A site that mixes hydrocarbon side chains with charged and polar ones poses a chemical problem: a binder has to bury nonpolar surface while making up for the water it strips from polar groups. Here that site lay on a mostly helical target, the reverse transcriptase zinc-binding domain-containing protein from Anolis carolinensis.

Target sequence: MRILKNISIRIKENYYKVVWRWYLTPIRLNQIDKKYSKKCWRGCQENGTYIHMWWSCKYVQKFWENVFKEIKGITKIEIIGRPEIALLSFMDNIQVSKELKELIANLLTAARLLIAKKWKATILLVNL

Starting design, a three-helix minibinder of 63 residues: MSLIELLGSGDPELMEVVEYNIREAEELSERVEREGAEEDTREMVRLHVSLLKGVREIIRKLN

A model of the two together, with the target as the first chain:
């Protein structure tokens, strides 16, 4: 994760584009074709920005709460949930072994893939 | 279901998503290396590929 420490905020935004570019958001789709609403596809009535769809949506927040609770149970390391940790695996300020950082990063990546699997669905994330 | 339970559920749709993302990430890695992208970009893409493969290995071990 040291590589990600040297990345500016602008490069963090490019990371989303480089890594997750195939996951359109309601805002991006509305910019391409105005027929489509810019509201969250999960029905929460908020605008569907990247941060909303991946982090701040109430349905996704419940999922992240459970993910961080489970990481604490597995690793015994309490990590306060923040978007830069959940979405980019920035853990430079956490004093743990390289092996634990790698395990945690893999678990966070798996969590992101579960969100992507049900990108437009509200039901799976609630039922987790 | 917890994260671990979902990863160990044997859901073939989940593995399809993982394999698709690995394939796409590897193609992106080849492109950024071939095009001589900035080193930080190449390292980010290599990290992304490594993380996806780590997820696949976790799923394999849980199933």

Nothing was measured in a lab; every structure and every effect came from a computational prediction. Each round made one edit to the binder and compared the variant with the reference, meaning the best design up to that point.

Round 1 tried I58N, and predicted binding was weaker. On the binder's third helix, I58 had rested against target N106. Asparagine is similar in size but polar, and it favors helices less, so either property may have mattered. The variant could not be placed reliably on the target, and I58 stayed.

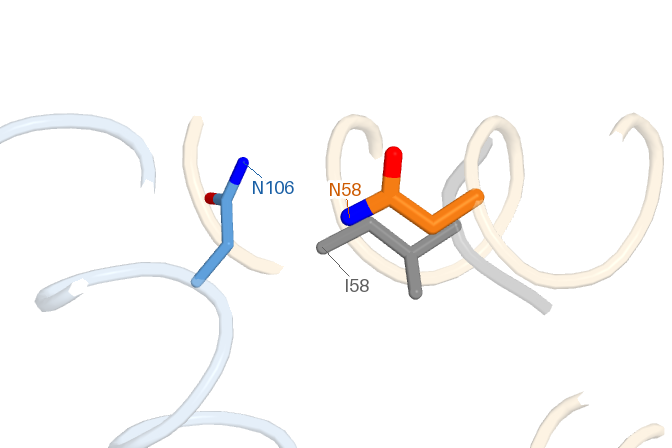
I58N beside target N106, with the old side chain in gray, the new one in orange and the target in blue. These views use one predicted model apiece and draw its polar contacts as dashes; the description keeps to bonds found in a majority of the models.

In round 2, L3W lowered predicted affinity. Binder L3, early in the first helix, had lain against target L107 and A111 while its backbone hydrogen-bonded to target E70. The much larger indole ring probably did not fit there, although the modelled complex was too uncertain to show a clash.

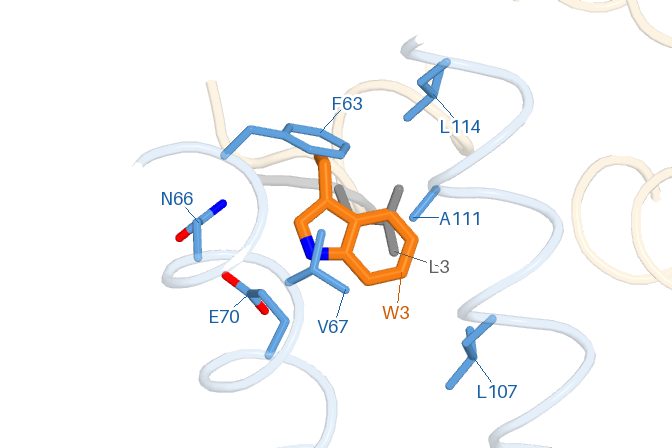
L3W among target residues including E70, L107, A111 and L114.

L7Q, in round 3, brought a predicted loss. Binder L7, one turn further along, had covered target A110. Glutamine's amide needs hydrogen-bond partners that an alanine methyl cannot supply, a plausible explanation that the variant's uncertain placement left unconfirmed.

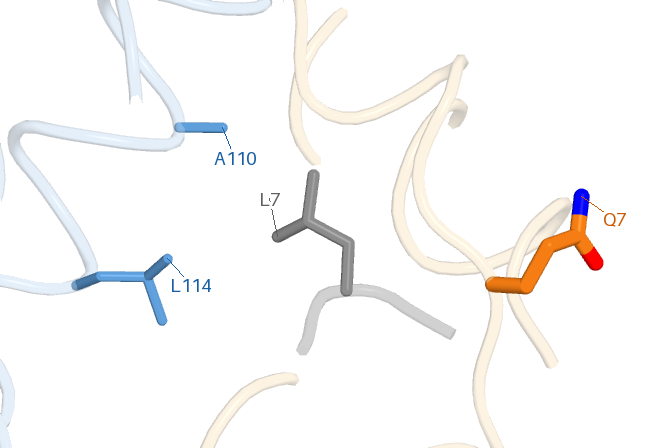
L7Q laid onto the reference pose, with target A110 and L114.

Round 4 made I4K, and the predicted effect was negative. In the first helix, binder I4 had touched target E70 and I74 and made a backbone hydrogen bond to that glutamate. Lysine could in principle pair with the acid, but no dependable arrangement emerged, suggesting that nonpolar contact mattered more. The starting design remained the reference.

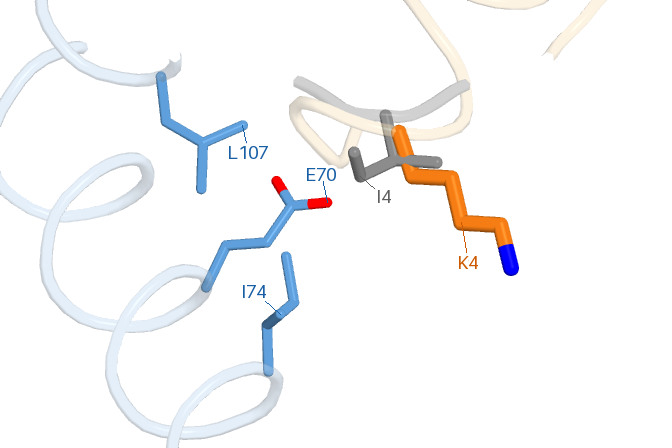
I4K overlaid on the reference pose, with target E70, I74 and L107.

With V17F in round 5, predicted binding was far stronger. On the binder's second helix, valine had reached only target K117, whereas phenylalanine spread across target L113, A116 and K117. The ring presumably buried surface that valine was too short to cover, including the hydrocarbon stem of the lysine. Binder L3 also gained contact with target A110, and binder H48 with target Y15, while the salt bridge from binder E13 to target K117 was lost. V17F was carried forward.

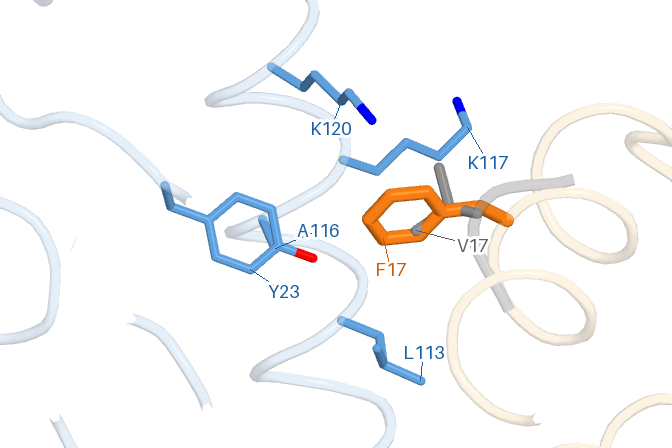
V17F with target Y23, L113, A116, K117 and K120.

Round 6 tested L7F, and predicted affinity was far lower. Binder L7 had still been sitting on target A110, and with phenylalanine there the complex could not be modelled with confidence. The edit kept the position hydrophobic, so size or shape was the likelier problem.

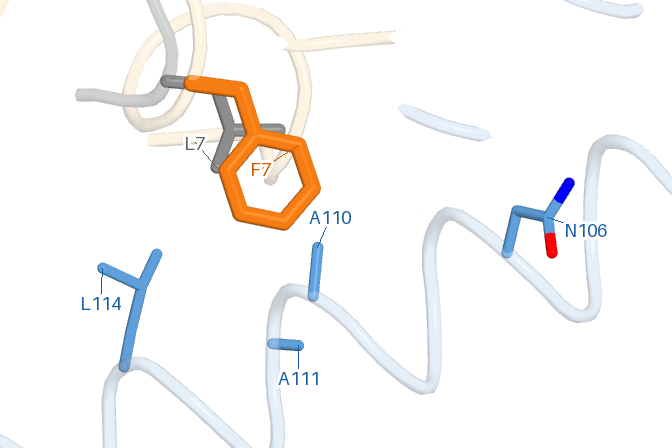
L7F laid onto the reference pose, with target N106, A110, A111 and L114.

L7Y followed in round 7 and produced a large predicted loss. Again, no trustworthy arrangement replaced the leucine's contact with target A110. With an amide and both rings disfavored, this binder position appeared to need a nonpolar side chain of moderate size, and it kept its leucine.

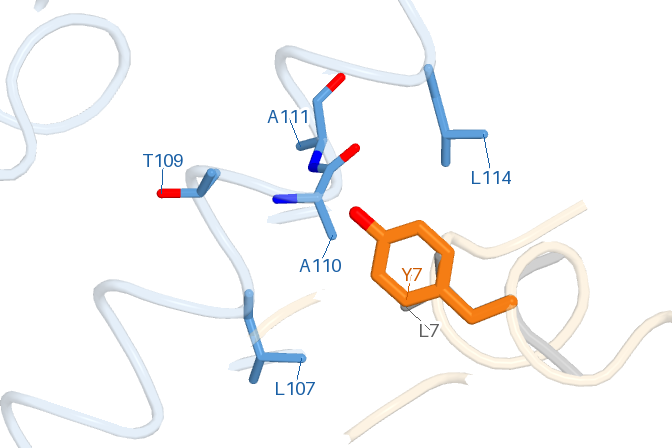
L7Y overlaid on the reference pose, with target L107, T109, A110, A111 and L114.

In round 8, G54S made predicted binding much weaker. Binder G54, in the third helix, had only grazed target N106, and the serine variant had no reliable placement. Glycine may have allowed a close approach that even a small side chain obstructed, but so faint a contact did not explain the size of the effect.

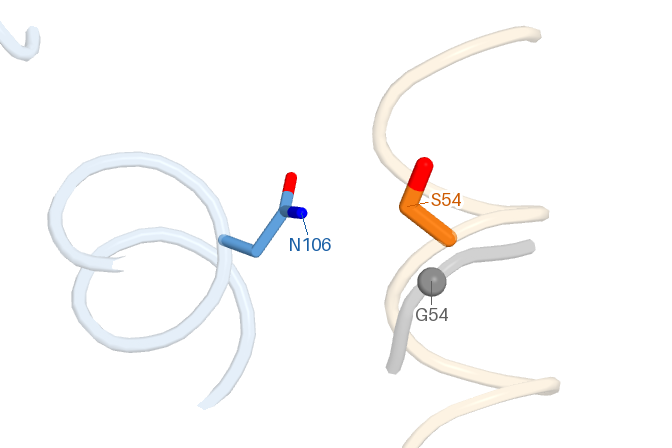
G54S next to target N106.

The predicted effect of N21A, in round 9, was negative. Binder N21, on the second helix, had leaned on target L113, which alanine scarcely reached. Polar side chains also fill space, and losing that bulk seemingly outweighed alanine's preference for helices. The reference still carried V17F alone.

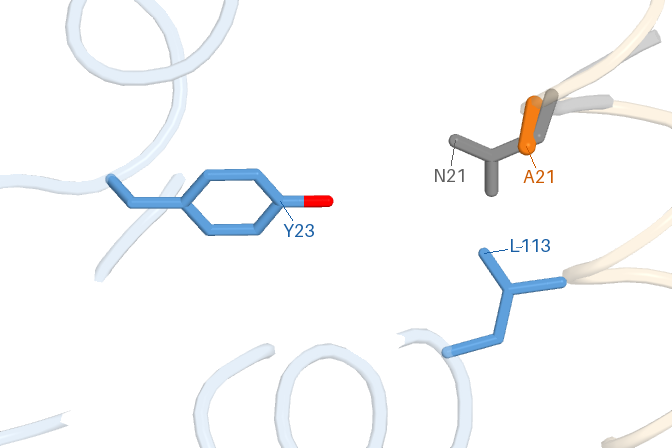
N21A with target Y23 and L113.

Round 10 introduced M44R, and predicted affinity was higher. From the binder's third helix, methionine had contacted target I11 and Y15; arginine lay against target F90 instead, and binder H48 lost its contact with target Y15. A long chain with a charged tip may have suited a partly exposed position, though this exchange of contacts did not clearly account for the result. M44R joined the reference.

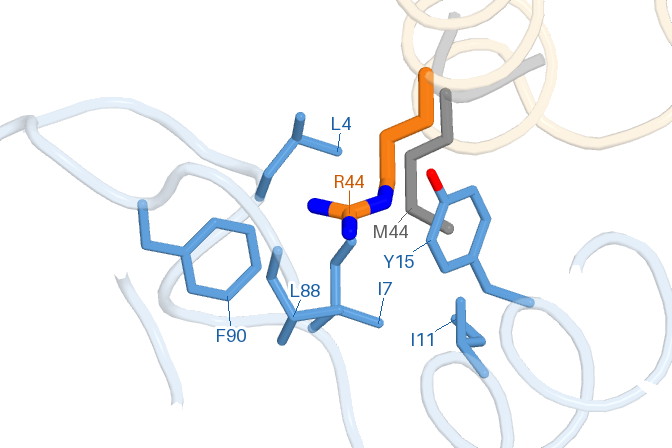
M44R among target residues including I11, Y15, L88 and F90.

L51S, in round 11, gave a predicted gain. Binder L51, midway along the third helix, had touched target A105, N106 and T109. Serine kept only the threonine, which binder L52 now reached as well. The smaller residue may have let the helix settle more comfortably against this partly polar patch, and the edit was kept.

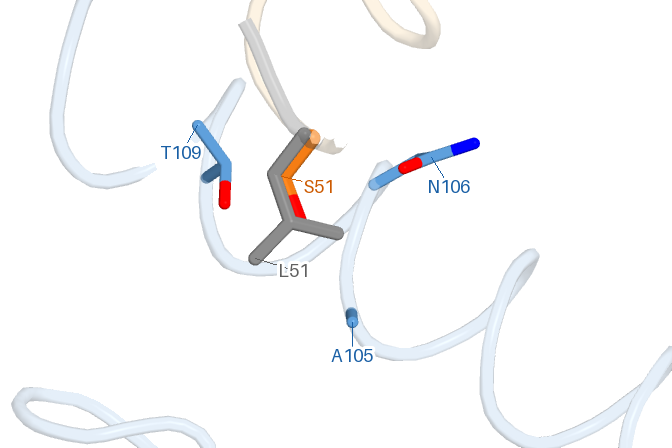
L51S with target A105, N106 and T109.

Round 12 tried L6M and left predicted binding essentially unchanged. In the binder's first helix, methionine preserved the leucine's contact with target L114 and added one with target F63. Any benefit may have been offset by the cost of ordering a more flexible chain. The reference retained L6.

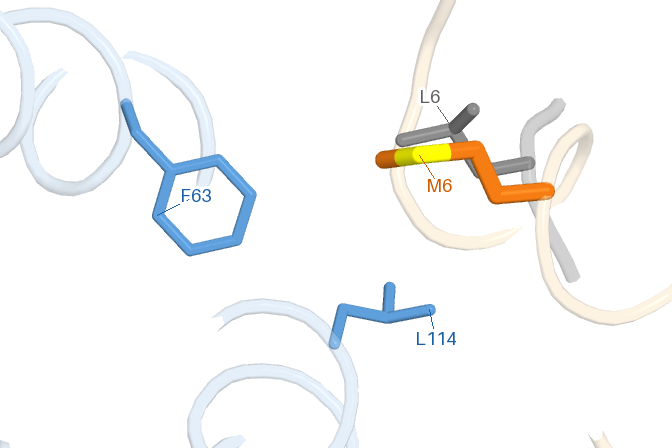
L6M beside target F63 and L114.

For H48E in round 13, the predicted effect was positive. On the binder's third helix, histidine had hydrogen-bonded to target Y15 and touched target V19. Glutamate traded these for a salt bridge with target R21, and that charge pairing was a likely source of the improvement. In addition, binder N21 hydrogen-bonded to the same arginine, binder F17 reached target K120, and binder E13 recovered its salt bridge with target K117. This variant became the reference.

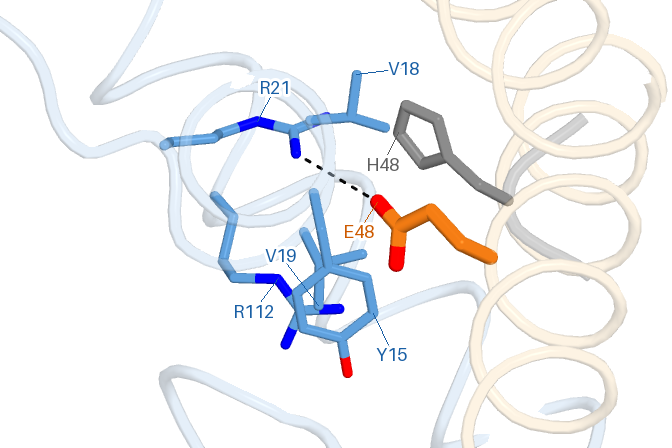
H48E with target Y15, V18, V19, R21 and R112.

In round 14, L52Y weakened predicted binding. Tyrosine met target T109 and L113, just as the third-helix leucine had, but the binder shifted. Its F17, L28 and E35 lost their respective contacts with target K120, Y15 and I11. The larger ring seems to have been accommodated at the expense of distant packing, and L52 stayed.

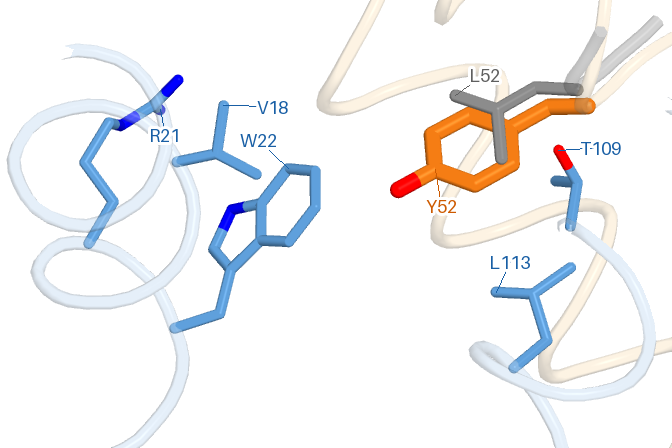
L52Y with target V18, R21, W22, T109 and L113.

Round 15 made R44A, and predicted affinity was lower. By then, binder R44 lay along target Y15 and V19 and hydrogen-bonded to the backbone of target L88, despite the nearby positive charge of target R112. Alanine merely brushed target V18. The binder moved, separating its L28 from target N14 and Y15 and its E35 from target I11. Arginine's reach and hydrogen bonding apparently outweighed any repulsion, so the reference was unchanged.

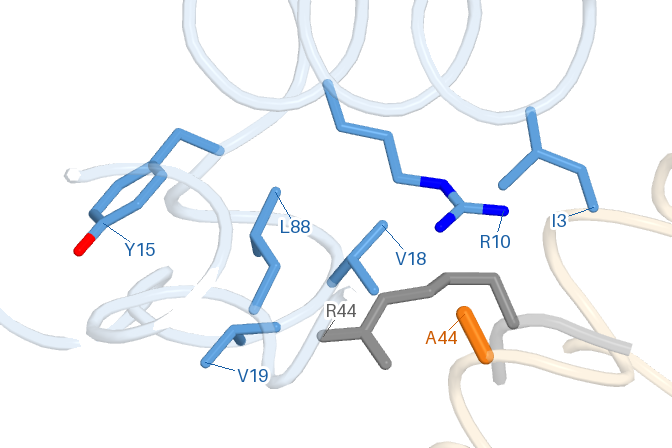
R44A among target residues including Y15, V18, V19 and L88.

S51L, in round 16, restored the starting residue and brought a predicted loss. Leucine touched target A105 as well as T109, but the binder changed position. Its N21 switched hydrogen-bond partners from target R21 to Y23, its L28 left target N14 and Y15, and its R31 approached the like charge of target R21. Although binder I58 regained target N106, the result agreed with round 11 in suggesting that bulk here disturbed the wider fit. Serine was retained.

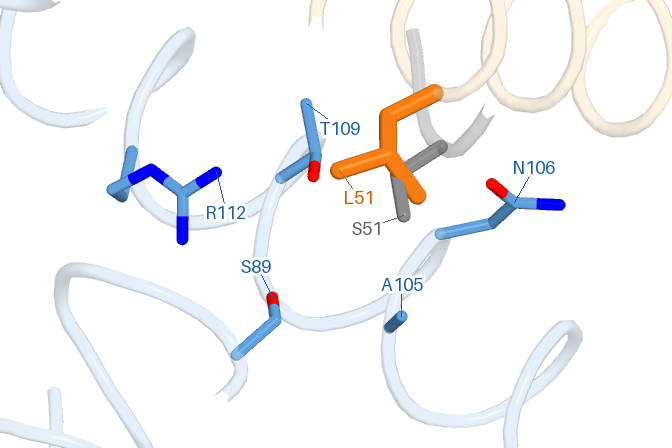
S51L with target S89, A105, N106, T109 and R112.

Round 17 tested T41W, and predicted binding was weaker. Binder T41, early in the third helix, had hydrogen-bonded to the backbone of target I3 and touched target Y15. Tryptophan lay against target E13 and N14 instead, and binder F17, L28 and E35 lost the same contacts as in round 14. Both the missing hydroxyl and the added bulk may have contributed, and the edit was dropped.

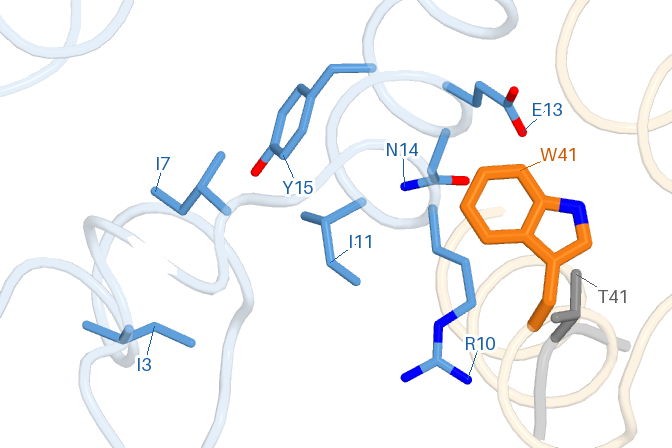
T41W among target residues including I3, E13, N14 and Y15.

The best design in the series was V17F/M44R/H48E/L51S, with a confidently modelled interface and far stronger predicted binding than the start.

Its sequence: MSLIELLGSGDPELMEFVEYNIREAEELSERVEREGAEEDTRERVRLEVSSLKGVREIIRKLN

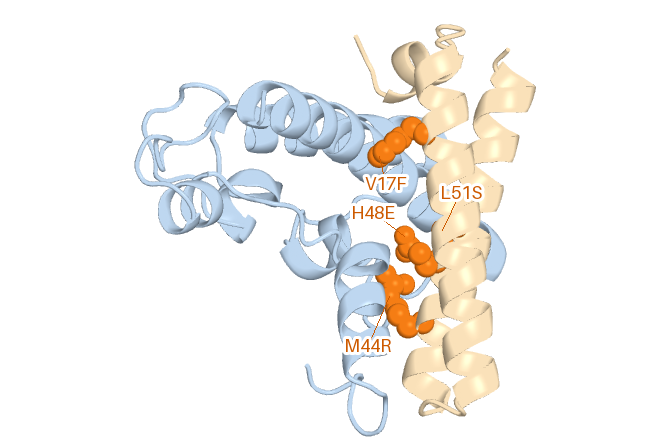
The whole final complex, with the target pale blue, the binder pale orange and the V17F/M44R/H48E/L51S side chains as orange spheres.

Overall, the predictions favored a nonpolar core laid along the target helix running through A110, L113 and L114. The binder supplied aliphatic side chains there at positions 3, 6, 7, 14, 52 and 55, although 14 and 55 were never varied and methionine served about as well at 6. Position 17 favored an aromatic ring spanning target L113, A116, K117 and K120. Isoleucine was preferred at binder positions 4 and 58, and small residues at 51 (serine) and 54 (glycine).

Around that core, the predictions favored matched polar partners: binder E48 and N21 for target R21, and binder T41 and the long R44 for target backbone groups. In the final model, the start of the binder's first helix also hydrogen-bonded to target E70, and the acidic binder residues D11 and E13 paired with target K117.

The changes to avoid, by these predictions, were polar replacements at binder positions 4, 7 and 58, aromatic bulk at 3, 7, 41 and 52, larger side chains at 51 and 54, and trimming 21 or 44 to alanine.